The target was Ferrous iron transport protein A from Bacteroidota.

Target sequence: MRHSKKIQLMNLSELEIGESGTITAFTDQHMSIKLMEMGCLPGEEVRLDQIAPLGDPIAITVSGYKLSLRKTEAATILLKSN

Starting binder sequence: DAERGKRLLERLFGEAGFEALRAAEIAEHIWEVVVRLPSGPQTHYFEAATDDEIREIAEFLVWEIRD

Co-folded model of the target and the binder:
């Protein structure tokens, strides 16, 4: 069995500080409802601003606002890079 | 509940030396906190369902603001 580092589509938890991407889809429908209430909408650009010392949570900017997300939340947000 | 979380946030920021101008649960488990900074108010959003989660994220916000 090949162990793969799920290469995949980039998700928000895979950004490095200062990187941006555009939200394209969500992998978890329950989570997406809350993410959209905080402004994470398809088509919006997000930028990773900071990562907590233990790696979780992370701080992002989307639509001009700052959000703090857990890695589990961020991992459900799929991005397309430019 | 919303009132308890608001008081917890106000206390956590105040203990760290910051003034929380607003702290409110604006939707189920979704929080808005506005903190007074020298550069002006700064607004933050986050999800937290429990007091422990609120404390964890508040500590991160305080750390980020100091940095």
């Amino acid at each position: 069995m090949r162990h793969s580092k799920k290469i995949q589509l980039m998700n928000l938890s895979e950004l490095e500080i200062g990187e941006s991407g555009t939200i394209t889809a969500f992998t978890d429908q329950h989570m997406s409802i809350k993410l959209m209430e905080m402004g994470c909408l398809p088509g919006e650009e997000v930028r990773l601003d900071q990562i907590a010392p233990l790696g979780d949570p992370i701080a992002i900017t989307v639509s001009g606002y700052k959000l703090s997300l857990r890695k589990t939340e961020a991992a459900t947000i799929l991005l397309k890079s430019n | 509940d919303a009132e308890r979380g608001k008081r917890l946030l106000e206390r956590l920021f105040g203990e760290a030396g910051f003034e929380a101008l607003r702290a409110a649960e604006i939707a189920e488990h979704i929080w808005e906190v506005v903190v007074r900074l020298p550069s002006g108010p700064q607004t933050h959003y986050f999800e937290a369902a429990t007091d422990d989660e609120i404390r964890e994220i508040a500590e991160f916000l305080v750390w980020e603001i100091r940095d």

All structures and binding outcomes were predicted by computation, and none was tested experimentally.

The first mutant, I30F+Y45N, replaced Ile30, which lay against target Met38, and Tyr45, which touched target Tyr65 and Leu67 and shared backbone hydrogen bonds with Lys66 and Ser68. It was predicted to bind worse than the starting design. No reliable pose emerged, and the two effects could not be separated.

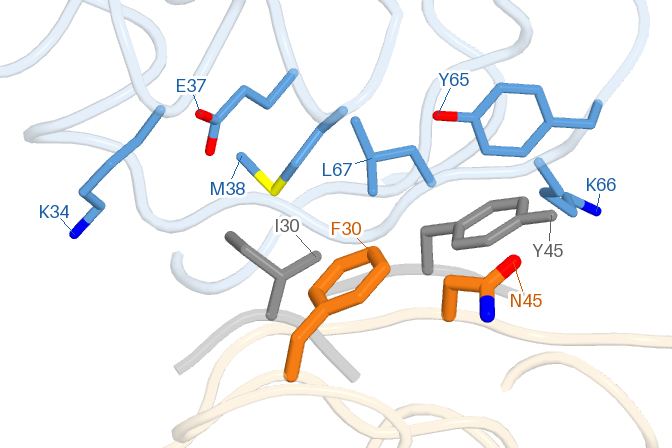
I30F+Y45N near target Met38, Tyr65 and Leu67, with old side chains gray, new ones orange and target residues blue. In every panel, a dashed line is a polar contact in that particular model; only those that persist from model to model count as bonds in the text.

L61S changed a helix residue that only grazed target Ser68. With it, the binder was expected to hold the target far less firmly. The complex could not be modelled confidently; Leu61 may support the binder's own fold, a role ill suited to a small polar serine.

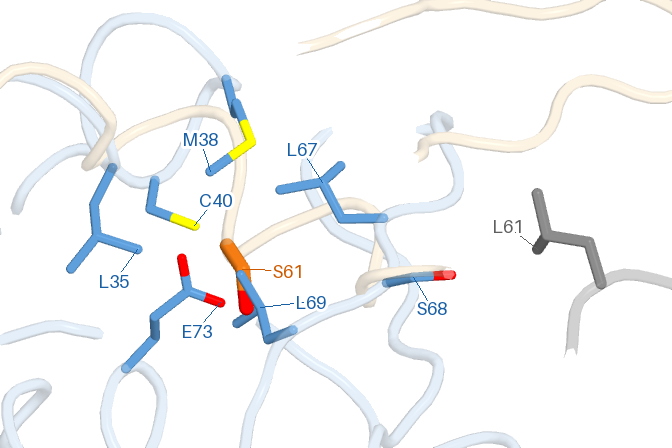
L61S overlaid on the earlier pose, near target Leu67, Ser68 and Leu69.

F46V+E47W replaced Phe46, which brushed target Met38 and Ser68, and Glu47, which touched target Met38 and formed a salt bridge with Lys34 but lay near the like-charged Glu73. The computed result was a large loss. With no dependable pose, the cause remained unclear.

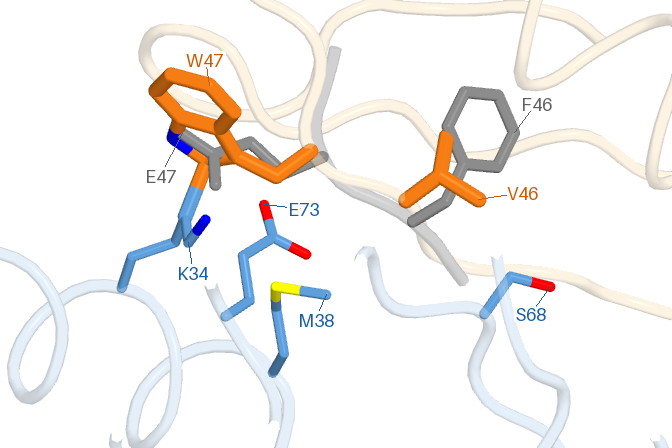
F46V+E47W with target Lys34, Met38, Ser68 and Glu73.

E64Y removed a glutamate that touched target Gln50 and formed a salt bridge with Lys66. This mutant was predicted to bind better and became the working design, the base for further mutation. Tyr64 rested against target Asp49, Gln50 and Ala59, and binder Ile30 reached target Glu37. Broader packing and removal of a negative charge near Asp49 probably outweighed the lost salt bridge.

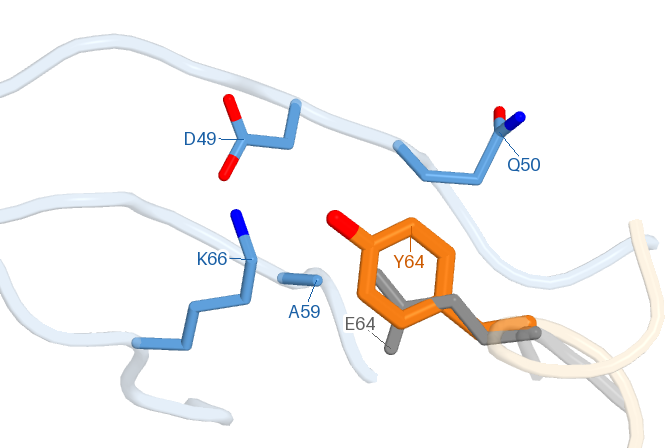
E64Y with target Asp49, Gln50, Ala59 and Lys66.

F60A removed a ring that covered target Ala52, Pro57, Ile58 and Ala59. The modelled binder held the target far less firmly. It had no reliable placement, presumably because a methyl group could not fill this nonpolar patch.

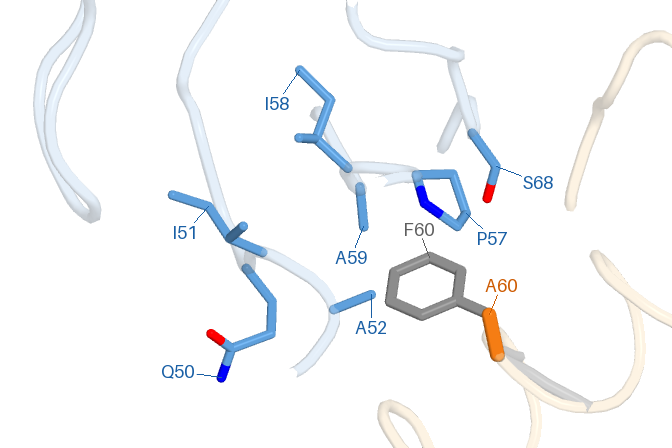
F60A overlaid on the earlier pose, near target Ala52, Pro57, Ile58 and Ala59.

E47N changed a strand residue that, in the working design, sat near target Glu73 without its earlier salt bridge. The binding prediction was a gain, and the mutation was kept. Asn47 touched target Met38 and hydrogen-bonded to Glu73, suggesting that the neutral amide turned a repulsion into an attraction.

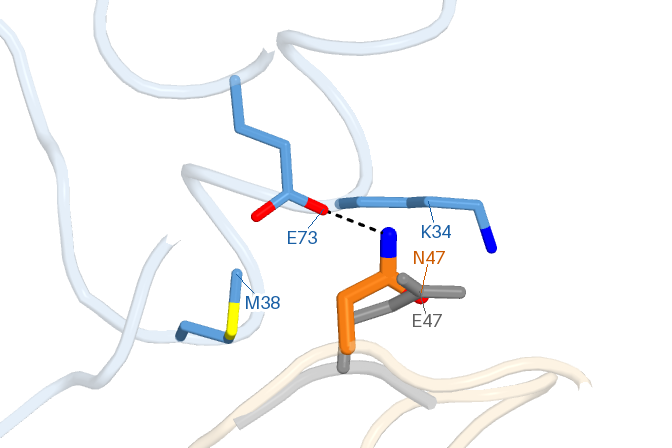
E47N with target Lys34, Met38 and Glu73.

Q42N+F60L shortened Gln42, which leaned on target Lys66, and replaced Phe60 over the target's nonpolar patch and Ser68. The mutant was predicted to bind far worse. No trustworthy pose resulted. Leucine may have been a poor substitute for the flat ring, although Q42N could also have contributed.

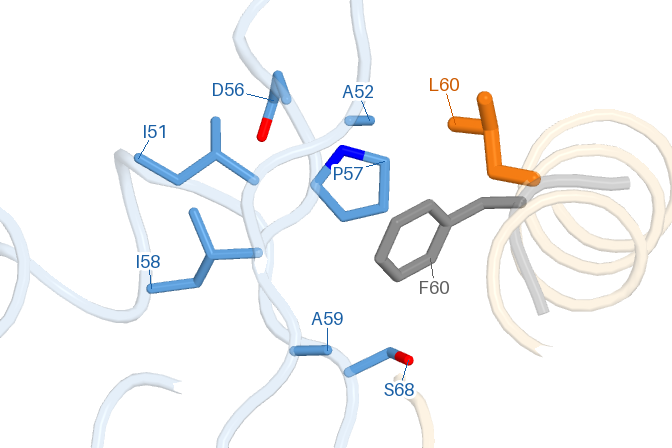
F60L with target Ala52, Pro57, Ile58 and Ala59.

E28D+E53W altered loop residue Glu28, whose backbone hydrogen-bonded to target Lys34, and helix residue Glu53, which scarcely reached target Arg70. The binder was expected to hold the target less firmly. Asp28 kept the backbone bond and Trp53 lay against Arg70, but binder Glu56 lost its salt bridge to that arginine, perhaps costing more than the new packing returned.

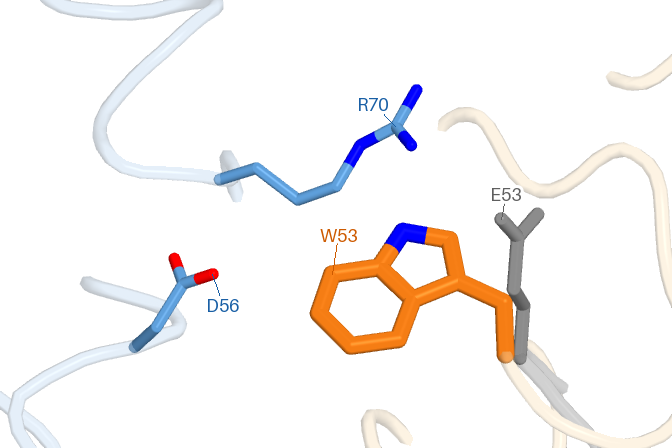
E53W with target Asp56 and Arg70.

W63E replaced a tryptophan resting on target Gln50 and Pro53. The computed outcome was a loss. Glu63 made no lasting contact, although binder Thr43 and Tyr64 gained hydrogen bonds to target Lys66. These apparently did not make up for the surface the indole had covered.

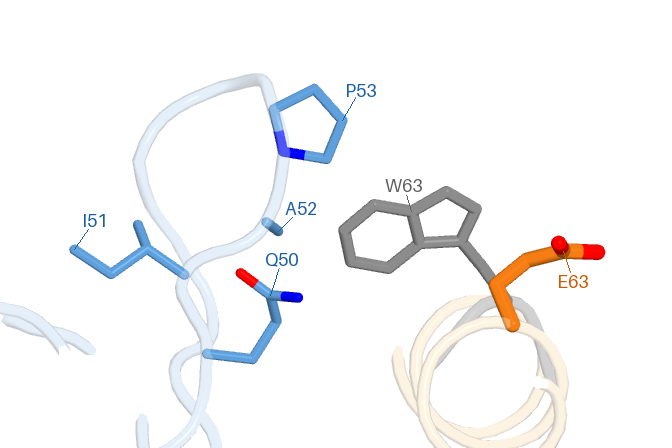
W63E with target Gln50, Ile51, Ala52 and Pro53.

Y45R+L61I changed Tyr45, then against target Met38, Tyr65 and Leu67, and Leu61, marginally touching target Ser68. The mutant was predicted to bind far better and became the working design. Arg45 preserved the tyrosine's packing and backbone pairing while adding hydrogen bonds to target Tyr65 and the Met38 backbone. Binder Thr43 gained contact with target Tyr65 and backbone pairing with Lys66, whereas Ile61 stayed peripheral. Arginine's long stem and hydrogen-donating tip plausibly suited this site, but neither mutation was tested alone.

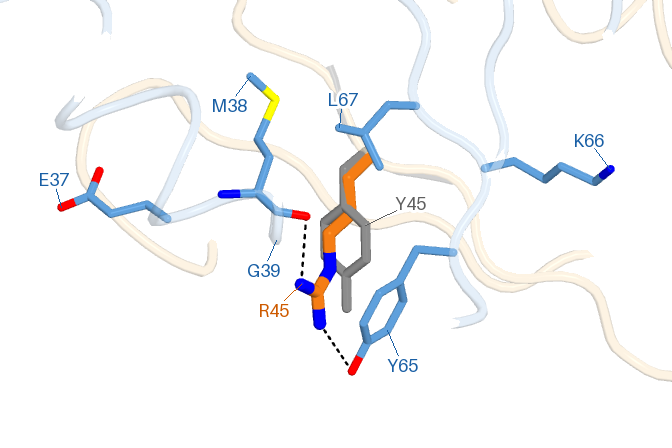
Y45R with target Met38, Tyr65, Lys66 and Leu67.

I30D+H44Q replaced Ile30, against target Lys34 and Met38, and His44, against target Lys66. In the model, the binder held the target far less firmly. It also moved: Asp30 formed a salt bridge with target Arg70, Gln44 hydrogen-bonded to target Ser68, and binder Glu28 and Thr43 lost their backbone bonds to the target. A charge beside nonpolar Met38 may have helped displace it.

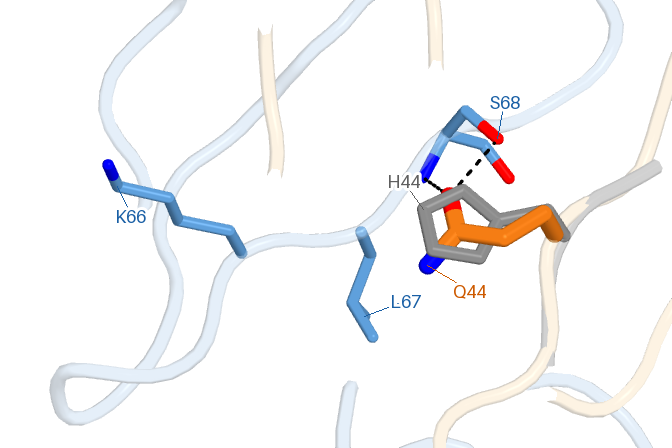
H44Q near target Lys66, Leu67 and Ser68, with the old binder overlaid on the new pose.

F46Y added a hydroxyl to a ring lying on target Ser68. The binding prediction was a loss. Tyr46 kept that contact and the backbone of binder Asn47 bonded to target Arg70, while binder Arg45 lost contact with target Leu67. These mixed changes did not clearly explain the result.

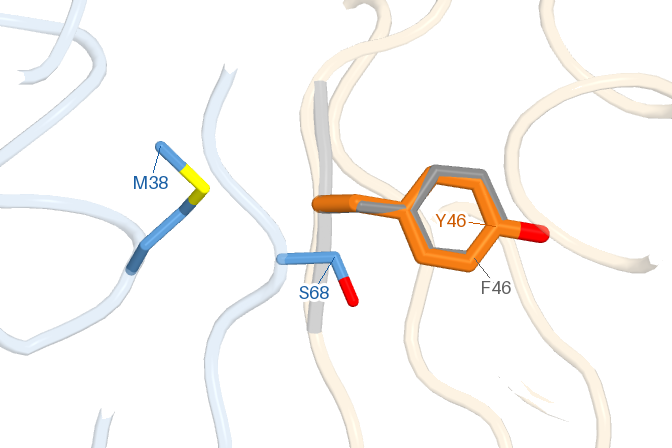
F46Y with target Met38 and Ser68.

F60A was then made in the updated working design, where Phe60 still covered the target's nonpolar patch and Ser68. The mutant was predicted to bind worse. Ala60 reached only target Pro57. Binder Tyr64 traded target Asp49 for Ala52, and binder Trp63 left target Gln50, suggesting that neighbours adjusted without replacing the ring.

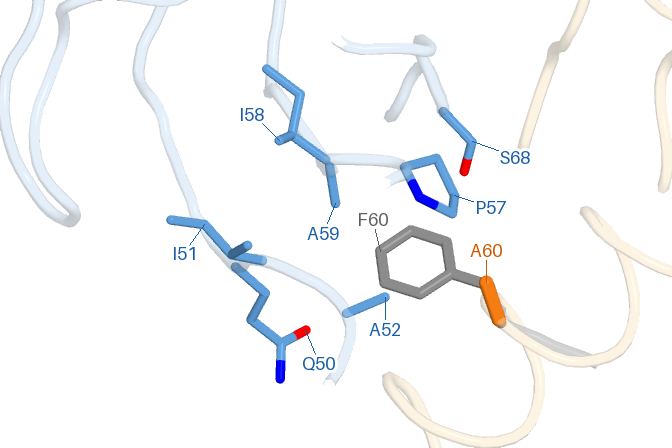
F60A with target Ala52, Pro57, Ile58, Ala59 and Ser68.

R45W+W63G replaced Arg45, hydrogen-bonded to target Met38 and Tyr65, and Trp63, which covered target Gln50, Ala52 and Pro53. The binder's predicted hold was far weaker. Trp45 kept the backbone pairing but lost the side-chain hydrogen bonds and contact with target Leu67, and Gly63 had no stable partner. Both losses probably mattered.

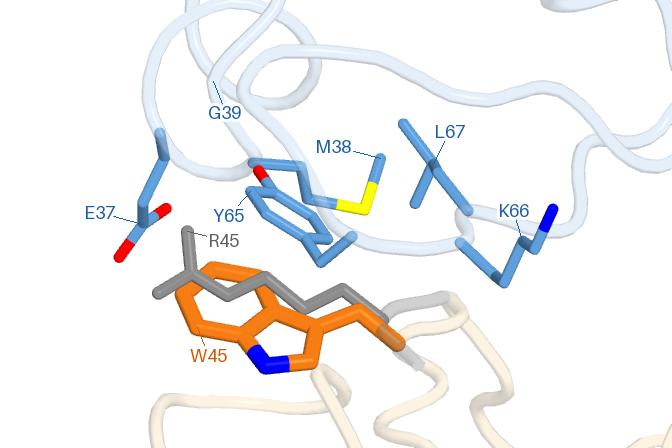
R45W with target Met38, Tyr65 and Leu67.

I30Y+I57A changed Ile30, on target Lys34 and Met38, and Ile57, on target Pro57. The computed result was a large loss. Tyr30 retained only Met38, and Ala57 made no persistent contact. Binder Glu28 also lost its bond to target Lys34, and binder Arg45 parted from target Met38. The bulkier ring may have disturbed its neighbours while alanine left a gap.

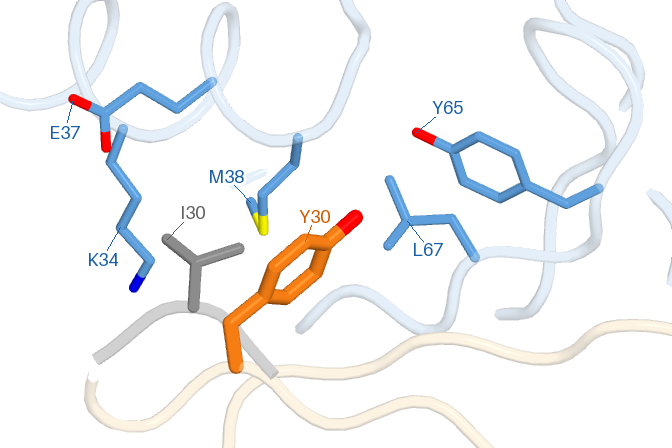
I30Y with target Lys34, Glu37 and Met38.

F46I+Y64F altered Phe46, on target Ser68, and Tyr64, which hydrogen-bonded to target Asp49 and also touched Gln50 and Ala59. The mutant was predicted to bind far worse. Phe64 kept the packing and reached target Lys66 but lacked the hydrogen bond, while Ile46 left Ser68 and only skimmed target Met38. Either missing interaction could have contributed.

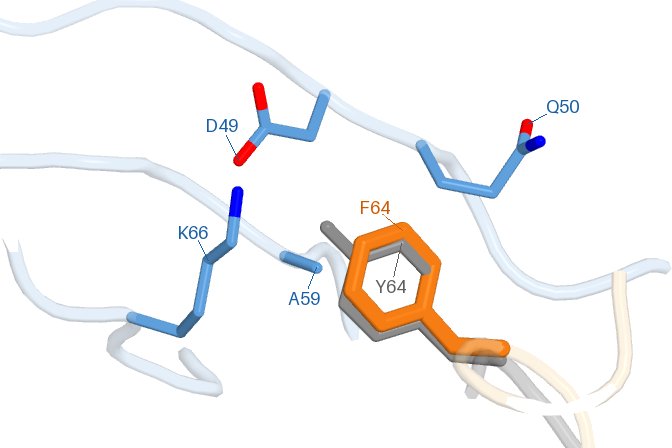
Y64F with target Asp49, Gln50, Ala59 and Lys66.

A27Y+R45W replaced Ala27, lightly touching target Glu37, and Arg45, engaged with target Met38, Tyr65 and Leu67. The binder was expected to hold the target less firmly. Tyr27 added no real contact, and Trp45 again lacked the side-chain hydrogen bonds and Leu67 packing, making it the likelier cause.

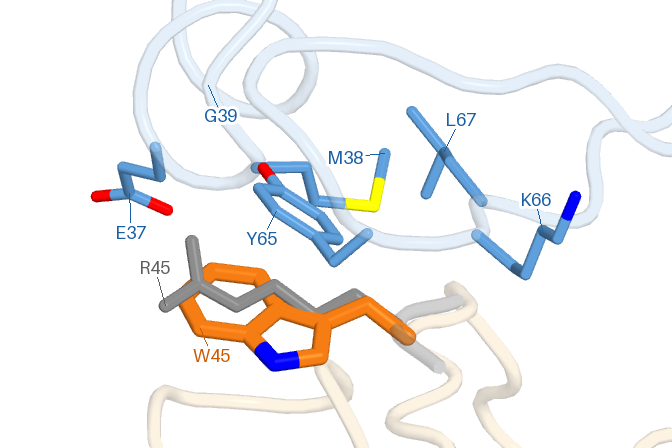
R45W with target Glu37, Met38, Tyr65 and Leu67.

T43I+Y64Q changed Thr43, which touched target Tyr65 and paired with the Lys66 backbone, and Tyr64, on target Asp49, Gln50 and Ala59. The binding prediction was a gain, and both mutations were kept. Ile43 preserved the threonine's contacts. Gln64 stayed on Gln50 and Ala59 but exchanged Asp49 for a hydrogen bond to target Ser68, and binder Trp63 reached target Ile51. A more hydrophobic partner for Tyr65, the new hydrogen bond, or both may have helped.

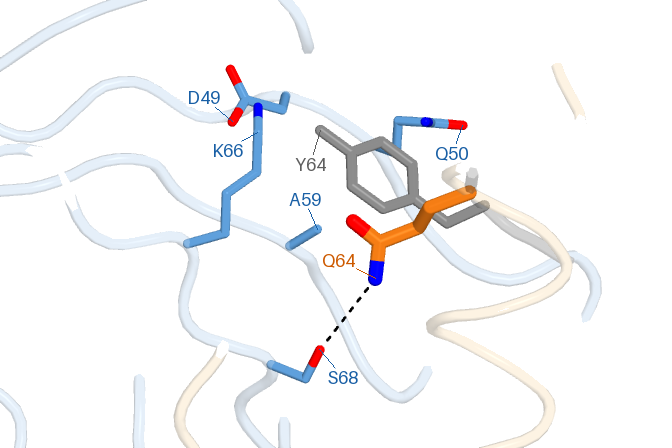
Y64Q with target Asp49, Gln50, Ala59 and Ser68.

Q42M+E53R replaced Gln42, against target Lys66, and Glu53, at the fringe of target Arg70. The mutant was predicted to bind far worse. Met42 kept its contact, whereas Arg53 pressed against Arg70. Repulsion between the two arginines was a likely cause, though E53R was not tested separately.

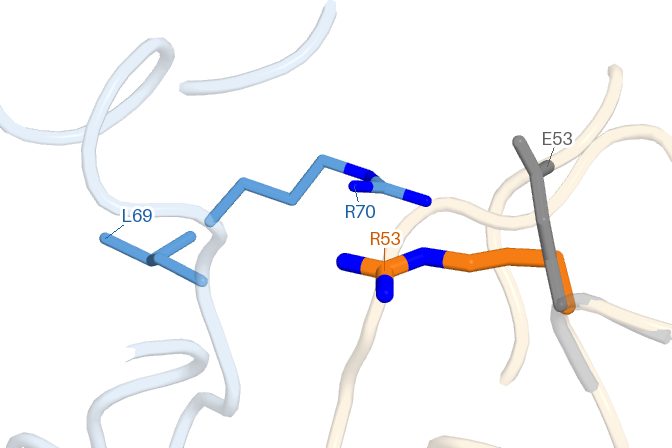
E53R with target Leu69 and Arg70.

The best design overall carried T43I+Y45R+E47N+L61I+E64Q. Its interface was modelled with confidence, and it was predicted to bind far better than the starting design.

Final binder sequence: DAERGKRLLERLFGEAGFEALRAAEIAEHIWEVVVRLPSGPQIHRFNAATDDEIREIAEFIVWQIRD

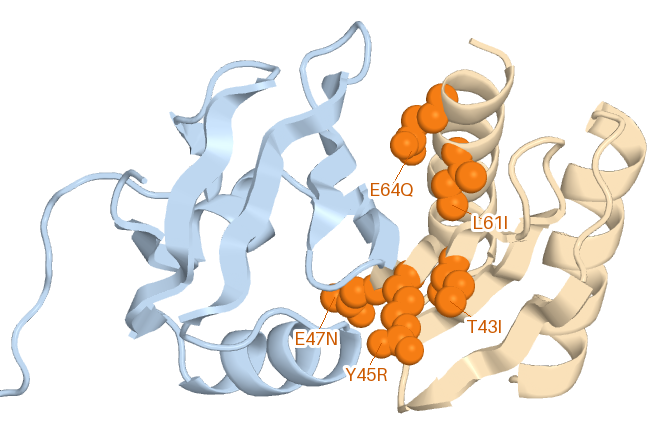
The final complex, with the target pale blue, the binder pale orange and side chains that differ from the start as orange spheres.

Taken together, the predictions favored a binder strand paired, through positions 43 and 45, with the backbone of target Lys66 and Ser68. The preferred strand had isoleucine at 43 against target Tyr65, arginine at 45 to pack and hydrogen-bond at target Met38 and Tyr65, phenylalanine at 46, and a neutral amide at 47 beside target Glu73. Nearby, binder Ile30 covered target Lys34 and Met38. On the binder helix, the predictions favored large aromatic residues at 60 and 63 over the target surface around Ala52, Pro53 and Pro57, a branched hydrophobic residue at 61, and an uncharged residue able to pack and hydrogen-bond at 64. Support for Ile30, Ile43, Arg45, Ile61 and Gln64 came only from paired mutations.

The predictions disfavored removing the rings at binder positions 60 and 63, serine at 61, tyrosine at 46 and an acid facing target Glu73. Paired mutations also argued, less directly, against aspartate or aromatic residues at 30, tryptophan at 45 and a positive charge facing target Arg70.